# A helical minibinder at the phenylalanine patch of a DUF7344 protein

A phenylalanine on a helix marked the binding site of this target, the DUF7344 domain-containing protein from *Natrarchaeobaculum sulfurireducens*. A 94-residue minibinder was varied against it, one substitution per step. Nothing was measured: the structures were predictions, and each outcome was inferred from how a model judged the interface.

Target sequence: MESDSMTEHPIVDEDGLVRATCDLESLFRLLANDRRRQVAATLEAMADDCIDLEETLTAVATANGDSKADRDDWRVEFHHVHLPLFEDVGLMEYDEHTGTVRWYHCDVLTDVLSAVDADRSAVVR

Starting binder: SKSRFIEAILSFISSLYYIKDEELVKELANAAYSGNYDDMEKAYEKLKKQELPEEALKNTESVLEILKNAGESDKAIIRRLKSAMLRVIKKRKQ

Predicted starting complex, target first:
């Protein structure tokens, strides 16, 4: 049963104020990469919507067993490839002065992450 | 653990946006979330005859190969993504 009468999928801040409309094609392309899903799941799990990016990237690298060299490569790759993708969709705002990201919410993203078991903290389920 | 499987499915869902043939896009989605290899193969053969982005064709082929050996847990993941596929199909009509 298709209960979704809306054709738009808002991206909202922590107060529910609409920031953007989620482009579904771009969202699914964004989520097709495992590391991007891990970043999204990590940020979704946090209570604070303004989070240290380097700590987030390190957590993802550690979860994947990255060597020191691989972690450095991951940070460079994130800034050059992945961060622009998150920003283009409207899920992330990066503040280079503080090194923090502001994370926004989209119900479709949450649904997809739940469907594909993207809970990075849950060795328990 | 299942990162390649999930990447293939989500990439495929993204590709549904570019398939203009209304009946074919529904056929592809139905085959995928039902986990039906034979139906997916039929739909894929029709898709190859159409003019579409090479990436969309590649993503569909990847799902076809995955369904060939998919277990019940793999099929369950795809079924949970049924509503996501339907949302993409609905959005592209606008």
């Amino acid at each position: 049963m298709e209960s979704d009468s809306m054709t738009e999928h808002p991206i909202v801040d922590e107060d529910g104020l609409v920031r953007a409309t989620c482009d579904l094609e771009s969202l699914f392309r964004l989520l097709a990469n495992d590391r991007r899903r891990q970043v999204a799941a990590t940020l979704e799990a946090m209570a604070d919507d303004c989070i240290d990016l380097e700590e987030t990237l390190t957590a993802v690298a550690t979860a994947n067993g990255d060597s020191k060299a691989d972690r450095d490569d991951w940070r460079v790759e994130f800034h050059h490839v992945h961060l622009p993708l998150f920003e283009d969709v409207g899920l992330m705002e990066y503040d280079e002065h503080t090194g923090t990201v502001r994370w926004y919410h989209c119900d479709v993203l949450t649904d997809v992450l739940s469907a594909v078991d993207a809970d990075r903290s849950a060795v328990v389920r | 653990s299942k990162s390649r499987f999930i990447e293939a499915i989500l990439s495929f869902i993204s590709s549904l946006y570019y398939i203009k043939d209304e009946e074919l896009v529904k056929e592809l989605a139905n085959a995928a979330y039902s986990g039906n290899y034979d139906d997916m193969e039929k739909a894929y053969e029709k898709l190859k005859k159409q003019e579409l982005p090479e990436e969309a064709l590649k993503n569909t082929e990847s799902v076809l190969e995955i369904l060939k050996n998919a277990g019940e847990s793999d099929k369950a993941i795809i079924r949970r993504l049924k509503s996501a596929m339907l949302r993409v199909i609905k959005k592209r009509k606008q």

That phenylalanine, Phe28, formed a hydrophobic surface with the target's Leu31, Ala32, Val112, Ala115 and Val116, bordered by charged residues including Glu25 and Arg37. The binder covered it with helices 1 and 5. Each step was compared with the reference, the best design up to then.

## Around the target's Ala115 and Phe28

R80I, in binder helix 5, was strongly disfavored by the calculation. Arg80 had rested against the target's Ala115 and hydrogen-bonded to its backbone. Isoleucine is short, branched and uncharged, probably a poor match for this polar edge, and the variant had no reliable placement on the target.

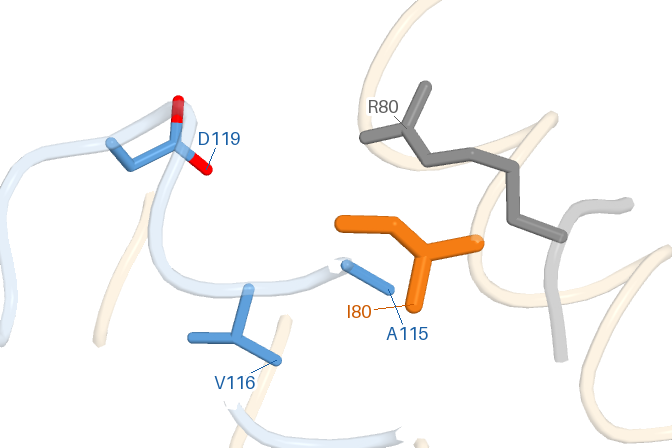
R80I near Ala115, Val116 and Asp119, with the old side chain gray, the new one orange and target residues blue. Throughout, dashed lines are the polar contacts of just the one model drawn; some don't hold up in repeat predictions, and the text doesn't count them.

With L10H, in helix 1, predicted affinity fell sharply. Leu10 had nestled among the target's Phe28, Leu31, Ala32 and Val112. The model could not dock the variant convincingly, perhaps because histidine's flat, polar ring fitted badly into that greasy hollow.

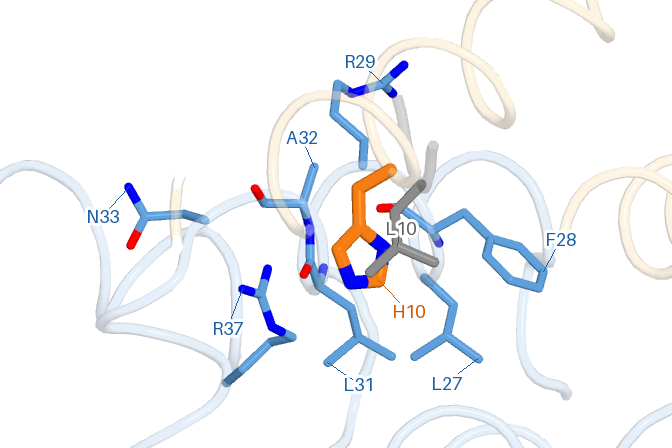
L10H laid onto the earlier pose, near Phe28, Leu31 and Ala32.

## Helix 1 between the target's Arg37 and Glu25

E7N was expected to help, and it became the reference. Glu7 had only leaned on the target's Ala32. Asparagine kept that contact and added hydrogen bonds to Arg37 and the backbone of Asn33. Its shorter, neutral amide can both donate and accept, which plausibly suited this loop.

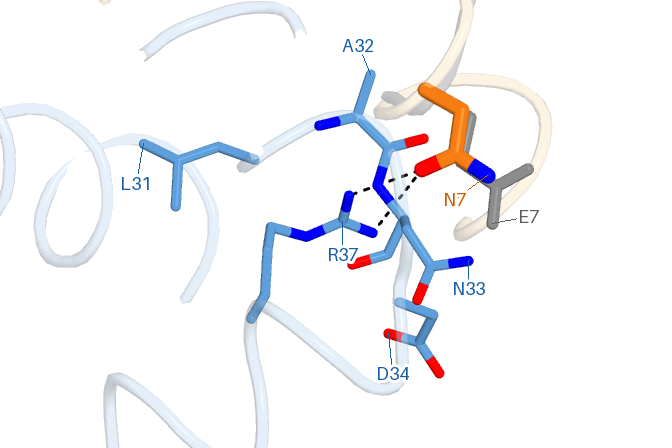
E7N beside Ala32, Asn33 and Arg37.

Predicted affinity rose with Y18V, which was carried forward alongside E7N. Valine still touched the target's Glu25, though without tyrosine's hydrogen bond. Nearby, binder Ser14 gained a bond to the Glu25 backbone and contact with Arg29, and Tyr17 reached Leu24, while binder Val88 and Lys91 let go of Phe28 and Leu24, respectively. The smaller side chain may have let helix 1 settle more snugly.

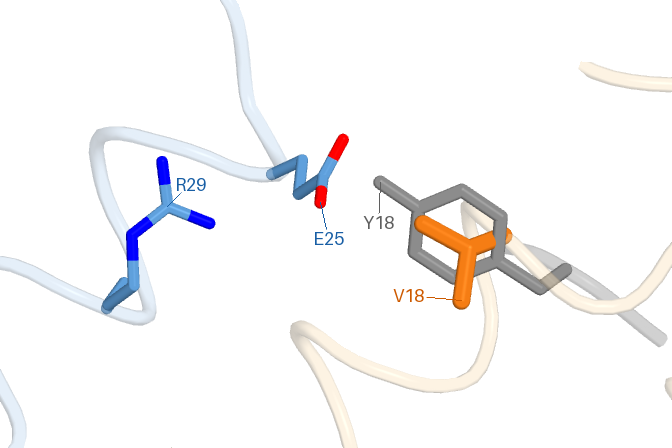
Y18V beside Glu25 and Arg29.

S14A made no appreciable difference to the calculation and was not kept. Alanine lay against the target's Glu25 and Phe28 but gave up serine's backbone hydrogen bond and its contact with Arg29; binder Arg87 also lost a bond to His9. The hydroxyl therefore seemed dispensable.

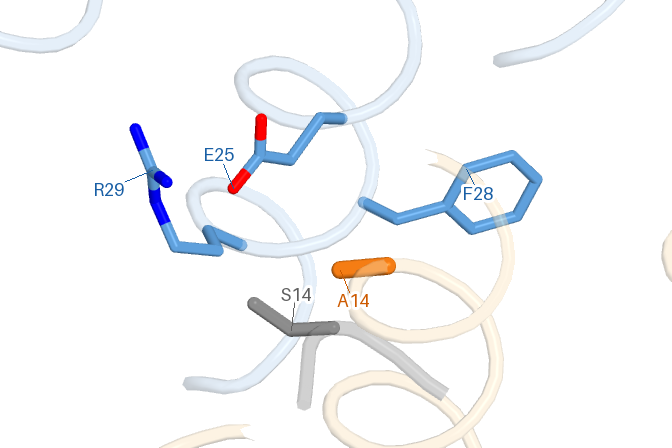
S14A among Glu25, Phe28 and Arg29.

## The seam along the target's Val112 and Val116

A84I, in helix 5, left the binder about as likely to bind, by the model, so the reference stood. Ala84 had touched only the target's Phe28, whereas isoleucine also reached Asp111 and Val112. There was apparently room for bulk here, but no reward for it.

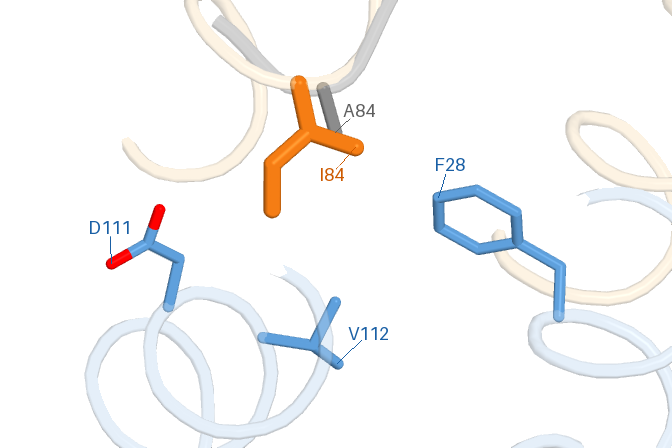
A84I near Phe28, Asp111 and Val112, with the old binder laid onto the new pose.

R80V was expected to hurt badly. The hydrogen bond to the target's Ala115 vanished, and valine met Val116 and Asp119 as the binder shifted. Binder Leu10, Leu81 and Ala84 came away from Val112, Ala115 and Phe28, respectively. New contacts, including a salt bridge from binder Glu55 to Arg29, evidently did not compensate.

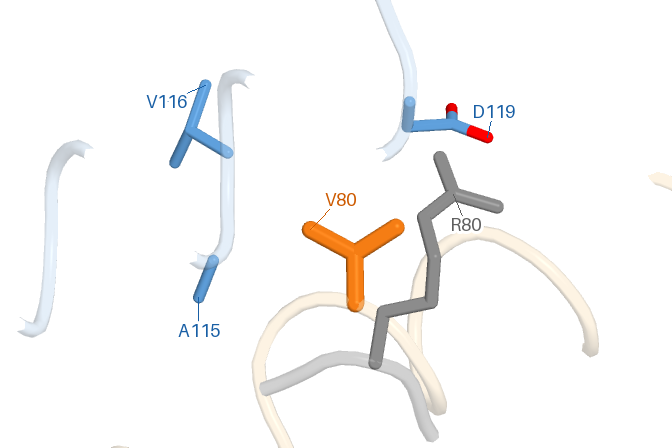
R80V near Ala115, Val116 and Asp119, with the old binder laid onto the new pose.

Predicted affinity held steady with I6V, which was set aside. Valine, one carbon smaller, met the target's Arg37 and Val116 just as isoleucine had, although the distant bond from binder Arg87 to His9 dropped out. Either branched hydrophobe appeared adequate.

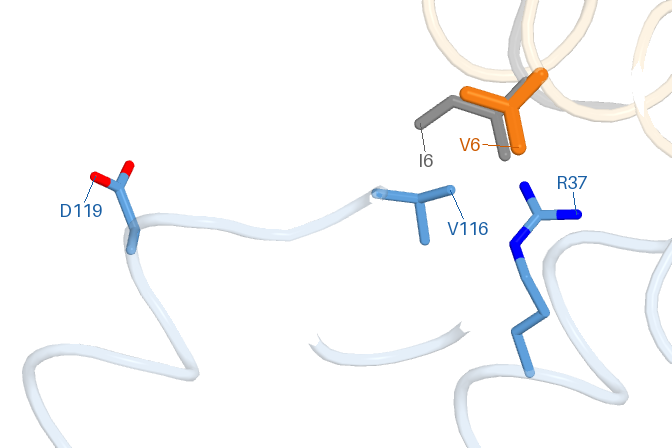
I6V near Arg37, Val116 and Asp119.

The calculation was indifferent to R80K, and arginine stayed. Lysine still lay on the target's Ala115 but made no backbone hydrogen bond, and binder Leu81 lost touch with that alanine. The bond alone thus could not explain the isoleucine and valine results. A long, flexible, positive side chain more likely mattered, near the target's acidic Asp117 and Asp119, though no salt bridge to them appeared.

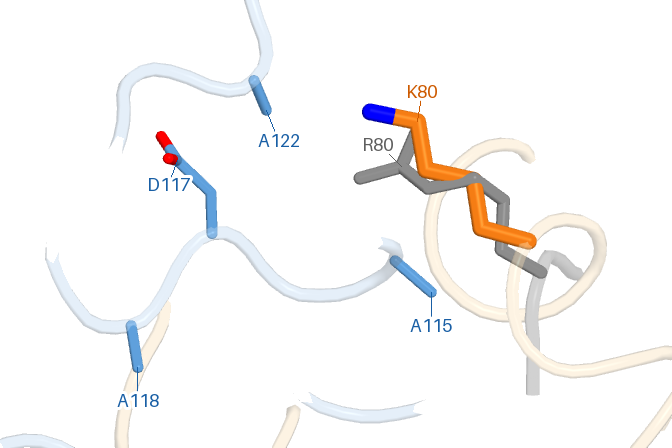
R80K near Ala115, Asp117 and Ala118.

## The target's Phe28 ring and Asp119 loop

I13M, in helix 1, was neither favored nor disfavored, and was not adopted. Methionine kept isoleucine's contact with the target's Phe28, but the binder moved. Its Ile77, Ala84 and Met85 found Val116, Asp111 and Leu24, respectively, while the same contacts were lost as with R80V. Those losses alone were therefore not enough to account for a poor outcome.

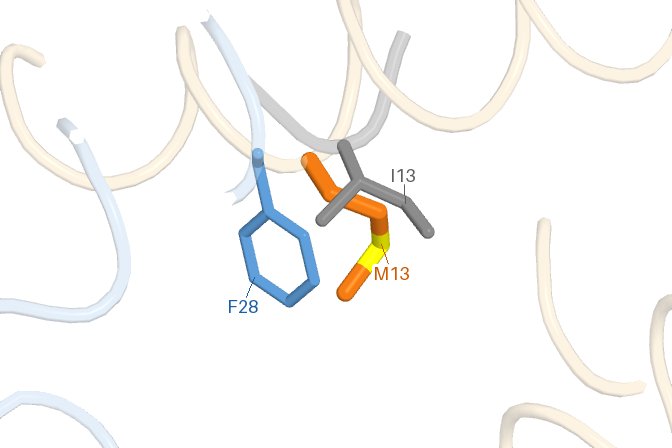
I13M against Phe28.

K2R was expected neither to help nor to hurt, leaving the reference unchanged. Lys2, at the start of helix 1, had rested on the target's Asp119; arginine merely grazed Asp119 and Arg120. With the charge preserved, this peripheral contact seemed to matter little.

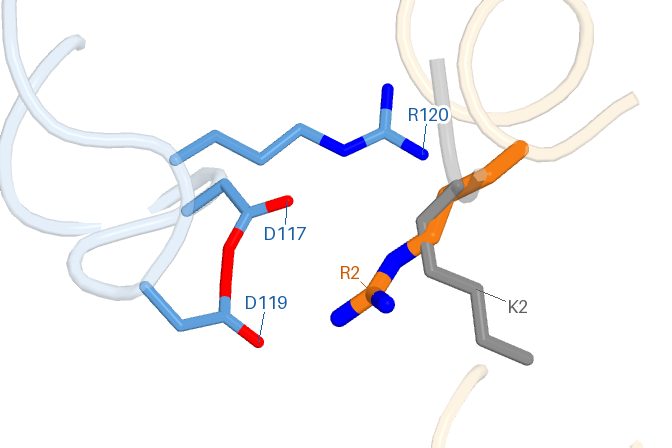
K2R near Asp117, Asp119 and Arg120.

L10A made the design far less likely to bind, by the model, and no dependable binding arrangement emerged. Alanine's methyl group presumably could not fill the space leucine occupied among the target's Phe28, Leu31, Ala32 and Val112. Together with histidine, this suggested a need for both bulk and nonpolar character.

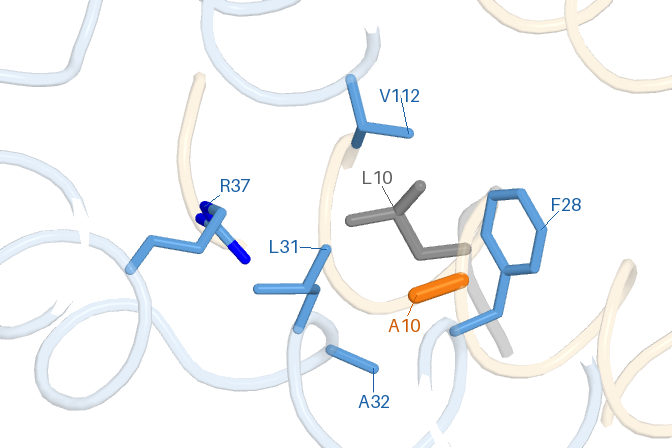
L10A laid onto the earlier pose, among Phe28, Leu31, Ala32 and Val112.

## The target's Ala115 helix and Asn33 loop

Predicted affinity dropped steeply with L81Q. Leu81, in helix 5, had covered the target's Val112 and Ala115; glutamine sat on Ala115 and Val116 in a displaced complex. Binder Arg80 lost its hold on Ala115 and Leu10 left Val112, while new contacts formed, such as binder Met85 with Phe28. Placing an amide against nonpolar side chains was probably costly.

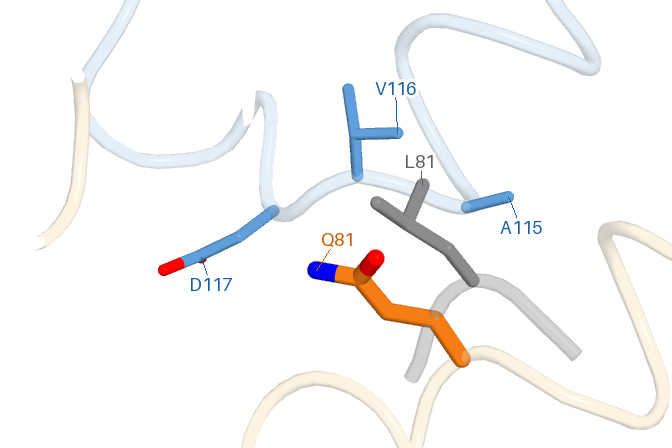
L81Q near Ala115, Val116 and Asp117, with the old binder laid onto the new pose.

The calculation heavily disfavored R80W. Tryptophan met the target's Ala118 and Asp119 instead of Ala115, the binder shifted, and its Leu81 also left Ala115. Size evidently could not stand in for the flexibility and charge that arginine and lysine shared.

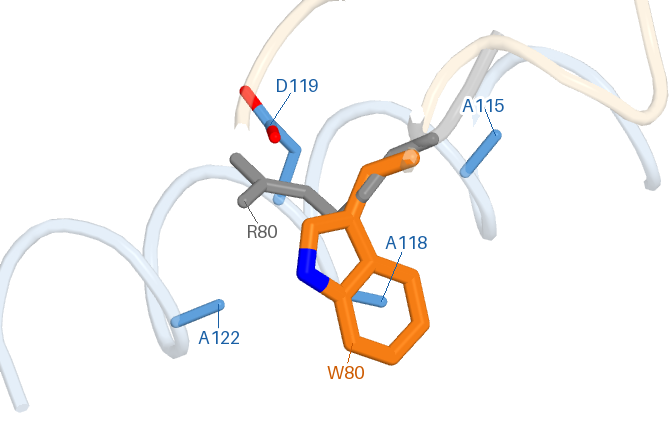
R80W near Ala115, Ala118 and Asp119, with the old binder laid onto the new pose.

N7F was expected to hurt severely. In the reference, Asn7 touched the target's Ala32 and hydrogen-bonded to Arg37. A phenyl ring cannot make that bond and may have crowded the loop, but the predicted placement was too uncertain to tell.

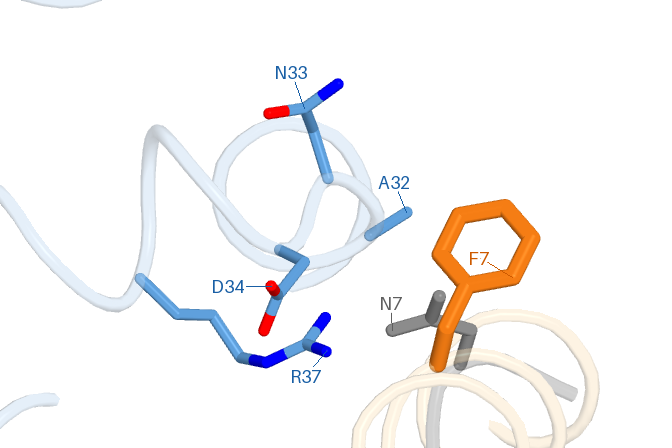
N7F near Ala32, Asn33, Asp34 and Arg37.

L81V lowered predicted affinity, though less than glutamine had. Valine lost leucine's contact with the target's Val112 and only brushed Ala115 and Val116. Binder Leu10, Ala84 and Arg87 also lost their contact with Val112, contact with Phe28 and bond to His9, respectively. Valine seemed to have suitable chemistry but too little reach.

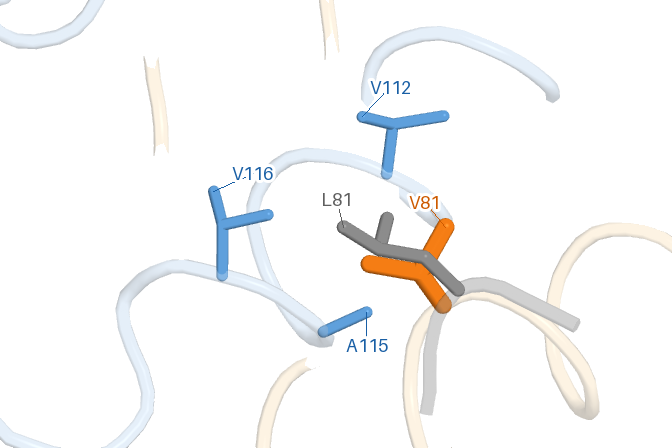
L81V near Val112, Ala115 and Val116.

## The assembled interface

The best design overall was E7N/Y18V. The calculation favored it greatly over the start and modelled its interface with confidence.

Final binder: SKSRFINAILSFISSLYVIKDEELVKELANAAYSGNYDDMEKAYEKLKKQELPEEALKNTESVLEILKNAGESDKAIIRRLKSAMLRVIKKRKQ

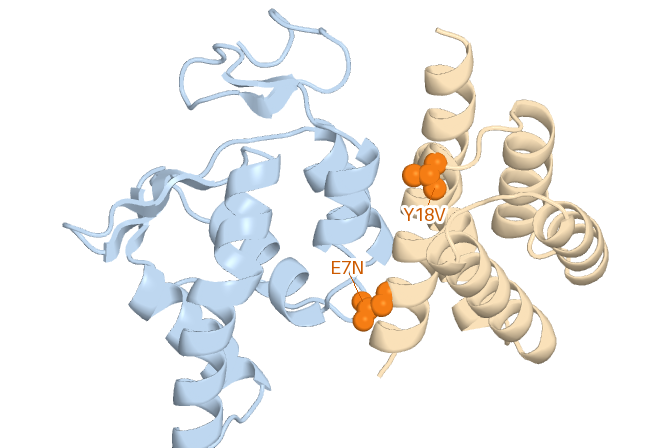
The final complex, with the target pale blue, the binder pale orange and the side chains that differ from the start as orange spheres.

The predictions favored a hydrophobic core on the target's Phe28, Val112 and Ala115, carried by binder Leu10 and Leu81. Both positions wanted leucine's reach and nonpolar character over smaller or polar replacements. Around them, binder positions 6, 13 and 84 tolerated another hydrophobe, position 14 accepted serine or alanine, and position 2 either lysine or arginine.

At the edges, the predictions favored a compact hydrogen-bonding asparagine at binder position 7, facing the target's Arg37, and valine over tyrosine at 18, beside Glu25. Position 80, by the target's Ala115, called for a long, positive arginine or lysine. The choices to avoid there were branched hydrophobes and tryptophan, as was phenylalanine at position 7.